User: The target is bleomycin resistance protein: MSLAQERQLGSPVPVLRVLDGAVGREFYELLGFELLWEHRFEPDMPLYQRLRRDDVTLDLSEHYGDGVPGTVIWVPVRDVRALHAELRPKLWAHQRPGLHEDAPGGPTFTVGDPYGNHLRFCQPPE

The starting nanobody, numbered sequentially rather than by an antibody scheme, is: EVQLVESGGGLVQPGGSLRLSCAASGFTFSNAMMSWVRQAPGKGLEWIGTIFIAGTTNYNPSLKSLVTISRDNSKNTLYLQMNSLRAEDTATYYCAALVPVRKRKRVRLKSYWGQGTTVTVSS

Modelled complex:
């Protein structure tokens, strides 16, 4: 039996620091993410949430020590122009980043959440 | 009542500098993501940049070398510093806020805009 058939690792799940989990959830739901589950040890303890859209799973944490300010998540996208157009009406009064046609790795645009975490959406070459 | 009031606009010569202010009231300023947006006469809206709650900023790349956004949470005020102004920077400049609003058991993110302040760059 080759070691290639015994997978040890799955896809990573980024943990993003948010100061108010309800605010974070609302923002990511505007981007089409859905809550998978949430957890709080006690009513006054920090909230932890797992969200997903398509193949992207990410966590929002109120816990000290989780995440770092300015974290960037690079997200491959099948059709970045279609995604850019989809997201444009949702928050574009507050962010209207351009589509960078000449970005390394393919056309790219970036969206920041209220806490400064960034999703960098990129359509890599086929 | 949420209010955003821009000030500091006016007539400025090409090559000049200008600092715009946006005074905010009716919400917890330190909990809001704040943005500057402009509209030249007869044109669509152009996003200038956004300052996040933690104080980091994203800028429109075509304007990044010309503008600086800052916030002073103790004064509930957002600032836009513009340098090396050109005739094409003539526009109405708007302050915008994305504000968390608690309604019953949910949080909603609601957009608010100021009335704008006009900047004219001309000899």
């Amino acid at each position: 039996m080759s070691l290639a058939q015994e997978r040890q690792l799955g896809s990573p799940v980024p943990v993003l620091r948010v100061l108010d989990g309800a605010v974070g959830r609302e923002f990511y739901e505007l981007l089409g993410f859905e809550l998978l589950w949430e957890h709080r040890f006690e009513p006054d303890m920090p909230l932890y949430q797992r969200l997903r859209r398509d193949d992207v799973t990410l966590d929002l944490s109120e816990h000290y020590g989780d995440g770092v300010p300015g974290t960037v998540i690079w997200v491959p996208v099948r059709d970045v122009r279609a995604l850019h157009a989809e997201l444009r009406p949702k928050l574009w009064a507050h962010q209207r980043p351009g589509l960078h046609e000449d970005a390394p790795g393919g056309p790219t645009f970036t969206v920041g959440d209220p806490y400064g975490n960034h999703l960098r959406f990129c359509q890599p070459p086929e | 009542e949420v209010q955003l009031v821009e000030s500091g606009g006016g007539l400025v010569q090409p090559g000049g500098s200008l600092r715009l202010s946006c005074a905010a009231s009716g919400f917890t300023f330190s909990n809001a993501m704040m943005s500057w947006v402009r509209q030249a006469p007869g044109k669509g809206l152009e996003w200038i940049g956004t300052i996040f709650i933690a104080g980091t900023t994203n800028y429109n790349p075509s304007l990044k070398s010309l503008v600086t956004i800052s916030r002073d949470n103790s004064k509930n005020t957002l600032y836009l510093q513009m340098n090396s102004l050109r005739a094409e920077d003539t526009a109405t400049y708007y302050c915008a806020a994305l504000v968390p609003v608690r309604k019953r058991k949910r949080v909603r993110l609601k957009s608010y805009w100021g009335q704008g302040t006009t900047v004219t760059v001309s000899s």

Model: Every structure and binding outcome here is a computed prediction, and none is a measurement.

User: Following p.Arg106Leu and p.Ser111Leu, how does the binder compare with the starting baseline?

Model: It is predicted to bind far worse. Binder Arg106 forms salt bridges with target Glu26 and Glu29, despite lying near the target's positive Arg25, and binder Ser111 hydrogen-bonds to target His94. Leucine can do neither job, which may explain why the variant has no reliable placement on the target. Neither mutation is kept.

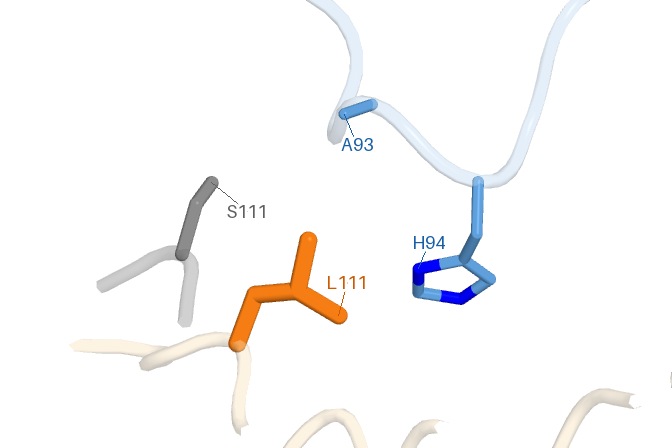
The p.Ser111Leu site beside target Ala93 and His94, with the old side chain gray, the new one orange and target residues blue. These views use one predicted model apiece and draw its polar contacts as dashes; the text follows the consensus of the predictions, so the two can differ.

User: Would the variant with p.Phe52His and p.Ala97Tyr be predicted to bind less well than the baseline?

Model: Yes, much weaker binding is predicted. In the binder's CDR2 loop, Phe52 lies against target Gly112, Asp113, Pro114 and Gly116, while Ala97 in CDR3 only grazes target His94. Histidine may cover that surface poorly, or tyrosine may crowd its neighbours, but no dependable complex emerges to show which. The baseline stands.

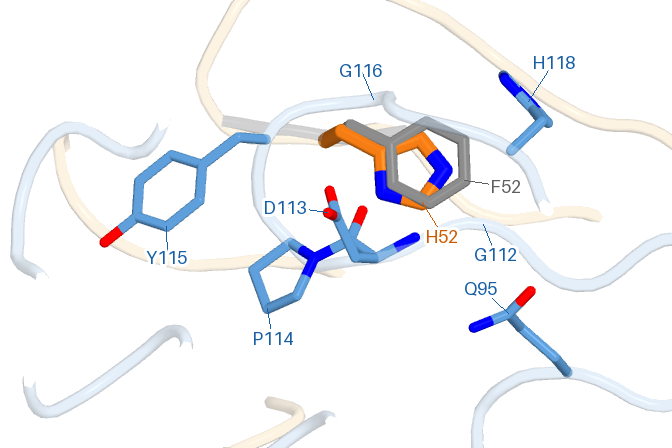
The p.Phe52His mutation, overlaid on the earlier pose, near target Gly112, Asp113, Pro114 and Gly116.

User: Suppose I introduce p.Asn58Asp. What happens to binding?

Model: Predicted binding increases, and this variant becomes the baseline. Binder Asp58 in CDR2 keeps asparagine's hydrogen bond to target His118 and also packs against it. A carboxylate of similar size may suit that histidine better.

Contacts around target His94 shift too. Binder Ser35 gains a hydrogen bond to it and binder Val37 and Ala96 gain packing, while binder Thr50 loses its bond to the backbone and binder Leu98 and Ser111 stop packing there.

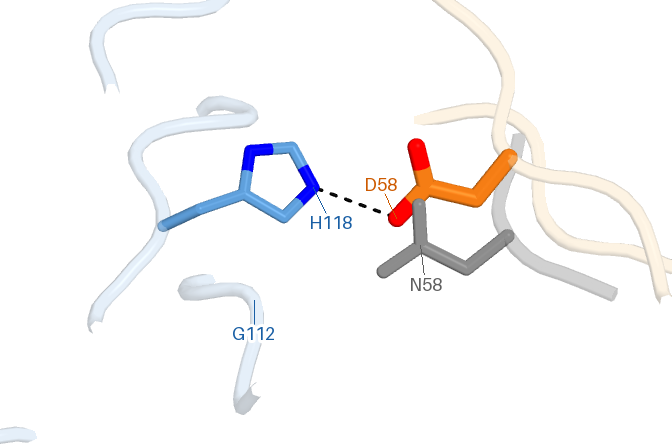
The p.Asn58Asp site with target Gly112 and His118.

User: What is the net effect on binding when the baseline takes p.Leu98Gly?

Model: A large net loss is predicted, so leucine stays. In this baseline, CDR3's Leu98 rests against target Trp92, whereas the glycine variant finds no convincing binding position. Removing the side chain probably costs hydrophobic contact and may also loosen the loop.

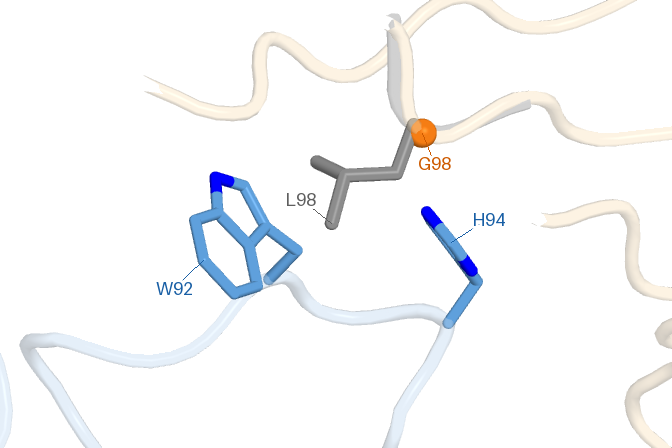
The p.Leu98Gly mutation, overlaid on the earlier pose, with target Trp92 and His94.

User: What's the verdict on p.Asp58His with p.Leu98Phe?

Model: Unfavourable, with far weaker predicted binding. Rings replace both the aspartate bonded to target His118 and the leucine touching target Trp92. Either might fit badly, but the modelled complex is too uncertain to separate their effects. Both mutations are dropped.

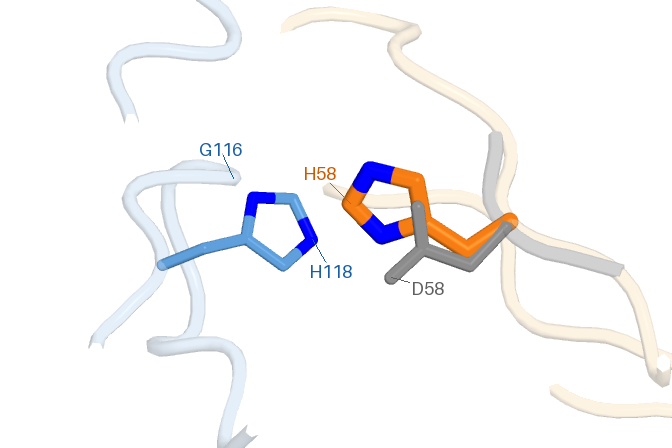
The p.Asp58His mutation, overlaid on the earlier pose, near target Gly116 and His118.

User: Following p.Asp58Ser and p.Arg102Ser, how does the binder compare with the baseline?

Model: It is expected to bind far worse, and the baseline holds. Serine may be too short to reach target His118 from binder position 58, and it cannot reproduce the salt bridge from CDR3's Arg102 to target Asp20. The variant's own contacts remain unresolved.

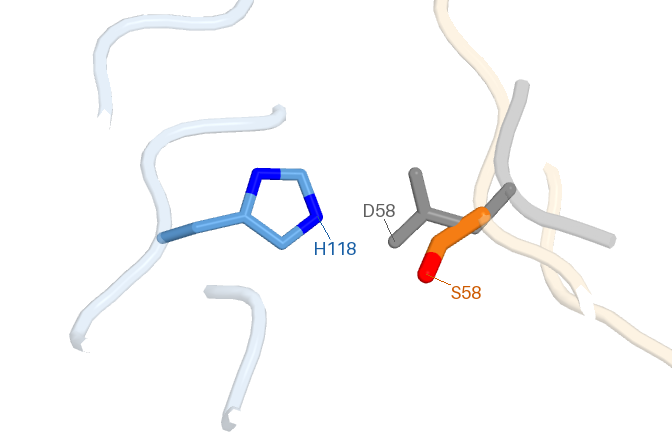
The p.Asp58Ser site beside target His118.

User: Would weaker binding be expected with p.Thr56Tyr and p.Arg102Lys?

Model: Yes, far weaker binding is predicted, so neither is kept. CDR2's Thr56 only brushes target Pro69 and Gly116, and tyrosine may not fit there. Lysine retains arginine's charge but offers target Asp20 less reach and fewer hydrogen bonds. Without a trustworthy complex, either explanation remains possible.

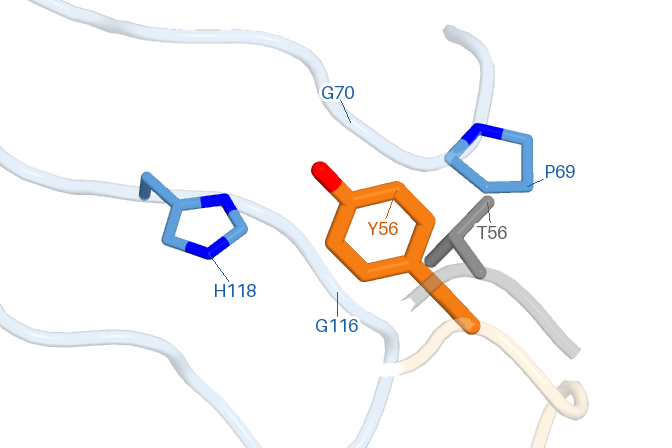
The p.Thr56Tyr site with target Pro69, Gly70, Gly116 and His118.

User: Suppose I introduce p.Phe52Leu and p.Ala54Met. What happens to binding?

Model: Computed binding decreases sharply, leaving the baseline as it is. CDR2 loses its aromatic ring against the target loop around Pro114 and gains a long side chain where alanine scarcely reaches target Tyr115. No clear docking position emerges, perhaps through lost packing, crowding or both.

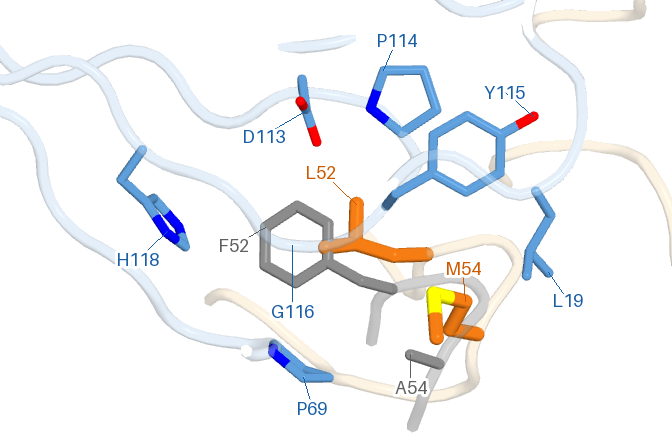
The p.Phe52Leu and p.Ala54Met sites near target Asp113, Pro114, Tyr115 and Gly116.

User: What is the net effect of adding p.Arg102Asn and p.Leu109Ile to the baseline?

Model: A large net loss in predicted binding, so both are discarded. Neutral asparagine cannot form the salt bridge to target Asp20. CDR3's Leu109 nestles against target Glu26, Phe27 and Trp92, with its backbone hydrogen-bonded to that tryptophan. Isoleucine branches closer to the backbone and could disturb this fit, though the new geometry is uncertain.

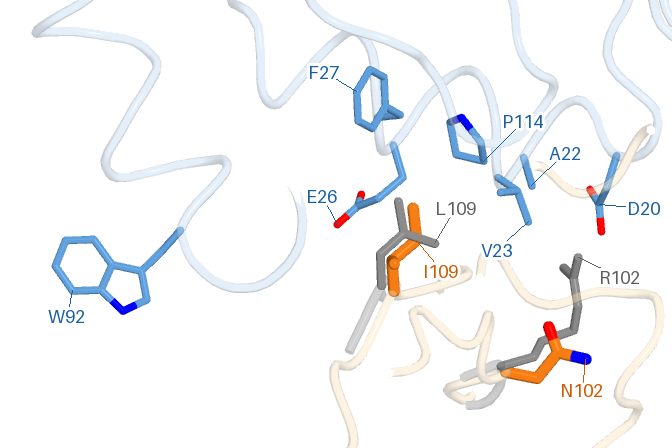
The p.Leu109Ile and p.Arg102Asn sites with target Asp20, Glu26, Phe27 and Trp92.

User: What's the verdict on p.Phe52Tyr with p.Ile53Val?

Model: Favourable: predicted binding improves, and both mutations join the baseline. Binder Tyr52 covers the same target residues as phenylalanine. Binder Val53 keeps the backbone-to-backbone hydrogen bond with target Pro114 and the packing against target Tyr115, but loses isoleucine's packing on that proline. These contacts don't explain the gain, and neither mutation can be credited alone.

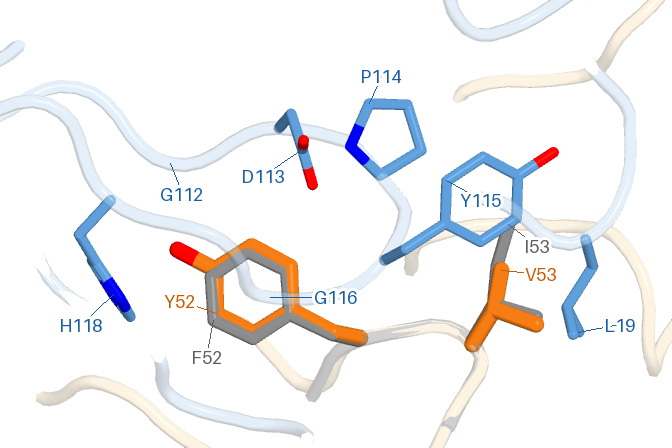
The p.Phe52Tyr and p.Ile53Val sites along target Gly112 through Gly116.

User: Following p.Asp58Tyr, how does the binder compare with the baseline?

Model: It is predicted to bind far worse, so aspartate stays. Binder Asp58 hydrogen-bonds to and packs against target His118, while the tyrosine variant cannot be placed reliably. Since asparagine also makes that bond, the site seems to prefer a compact polar group to a bulky ring.

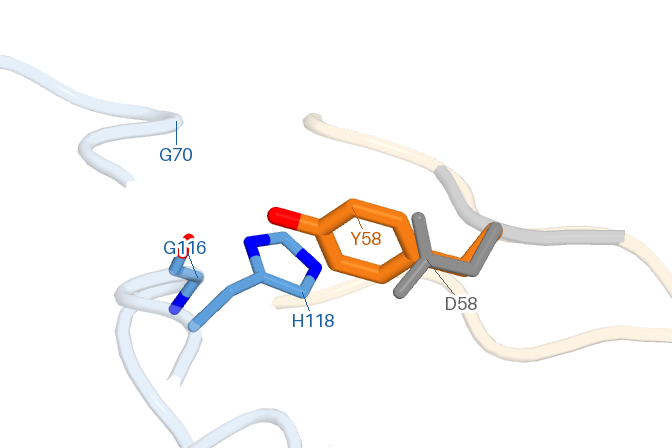
The p.Asp58Tyr mutation, overlaid on the earlier pose, near target Gly70, Gly116 and His118.

User: Would the p.Arg108Lys variant be expected to bind less well than the baseline?

Model: No, comparable binding is predicted. Either side chain at this CDR3 position forms a salt bridge with target Glu26, suggesting that the exact shape of the positive group matters little here. The baseline keeps arginine.

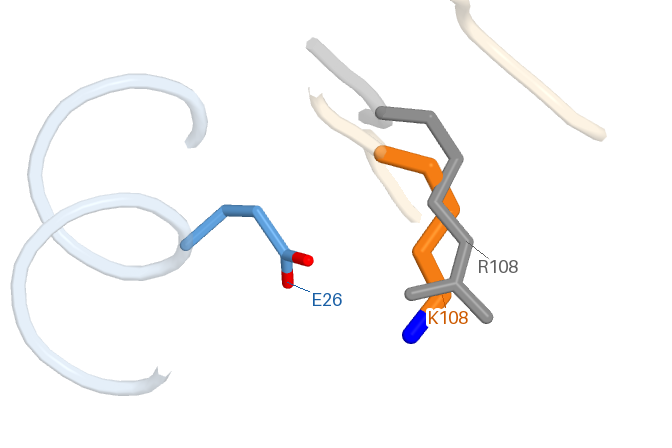
The p.Arg108Lys site beside target Glu26.

User: Suppose I introduce p.Leu98Phe and p.Leu109Tyr. What happens to binding?

Model: Modelled binding decreases greatly, and both leucines stay. Binder Leu98 contacts target Trp92, and binder Leu109 contacts target Glu26, Phe27 and Trp92. Two aromatic rings may overfill this shared patch, although there is no credible structure of the complex to confirm it.

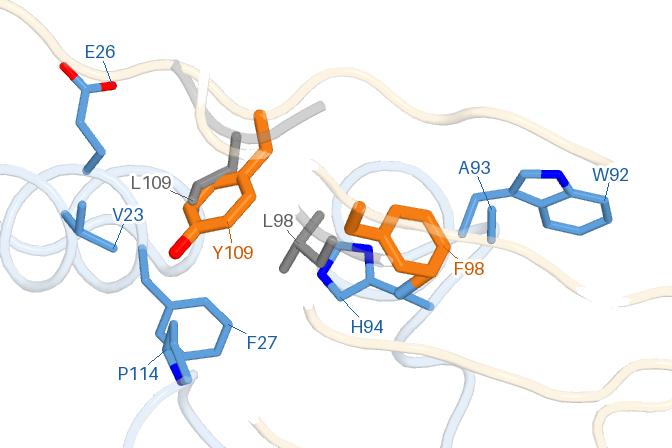
The p.Leu109Tyr and p.Leu98Phe sites with target Glu26, Phe27, Trp92 and His94.

User: What is the net effect when the baseline takes p.Ser111Asp?

Model: A net loss in predicted binding, so it is not kept. CDR3's Ser111 leans on target Trp92. Aspartate retains that contact and adds hydrogen bonds to target His94 and the backbone of target Ala93, so the contacts alone don't explain the loss. Partly burying a charge may cost more than those bonds return.

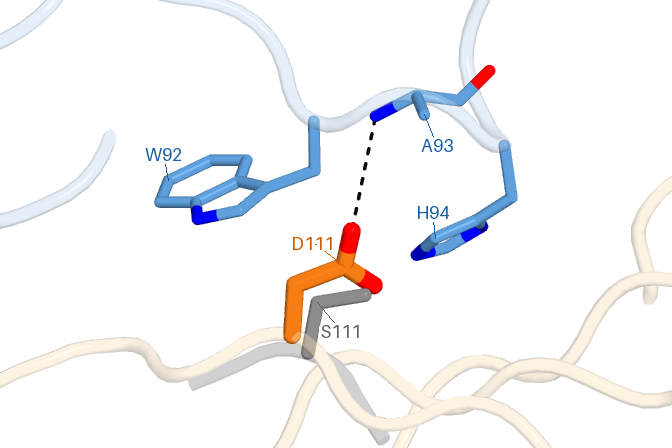
The p.Ser111Asp site with target Trp92, Ala93 and His94.

User: What's the verdict on p.Ala54Val with p.Ser111Asn?

Model: Favourable: computed binding improves, and both are carried forward. Binder Val54 packs against target Tyr115, where alanine has no consistent contact. Binder Asn111 trades serine's packing on target Trp92 for a hydrogen bond to target His94. Binder Val53 also gains contact with target Pro114, and binder Leu98 with target Phe27. Extra hydrophobic packing, an uncharged hydrogen bond or both could account for the gain.

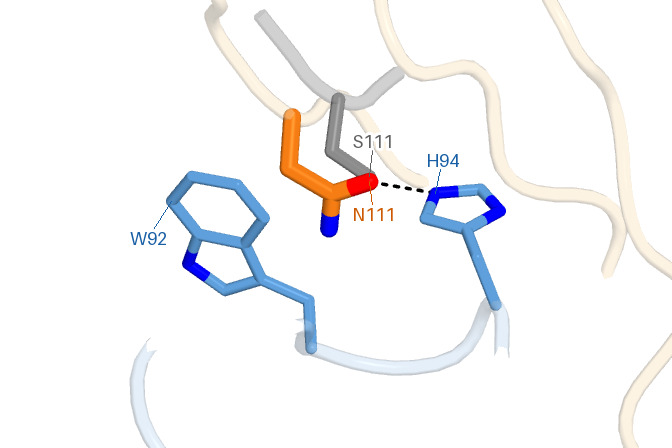
The p.Ser111Asn site with target Trp92 and His94.

User: Which design is best overall?

Model: The one carrying p.Phe52Tyr, p.Ile53Val, p.Ala54Val, p.Asn58Asp and p.Ser111Asn. It is predicted to bind far better than the start, with a confidently modelled interface. Its sequence is: EVQLVESGGGLVQPGGSLRLSCAASGFTFSNAMMSWVRQAPGKGLEWIGTIYVVGTTDYNPSLKSLVTISRDNSKNTLYLQMNSLRAEDTATYYCAALVPVRKRKRVRLKNYWGQGTTVTVSS

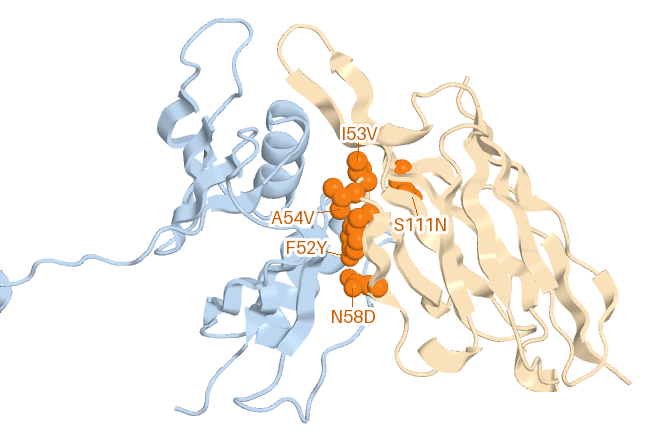
The whole final complex, with the target pale blue, the binder pale orange and side chains that differ from the start as orange spheres.

User: What does this target want from a binder?

Model: In CDR2, the predictions favour an aromatic ring at 52 against the target loop around Pro114, compact hydrophobic side chains at 53 and 54 against target Tyr115, and aspartate at 58 facing target His118. Around target His94, they favour neutral hydrogen-bonding partners, here binder Ser35, Thr50 and Asn111, with framework Trp47 and Trp113 packing on the same target loop.

In CDR3, they favour leucines at 98 and 109 against target Phe27, and arginine at 102 opposite target Asp20. Binder Pro100 and Val107 cover target Val23, while binder position 108 accepts arginine or lysine.

The predictions argue directly against tyrosine at binder position 58, glycine at 98 and aspartate at 111. Aromatic rings at 98 or 109, histidine or leucine at 52, and replacing binder Arg102 or Arg106 also look risky, though that evidence comes only from paired mutations.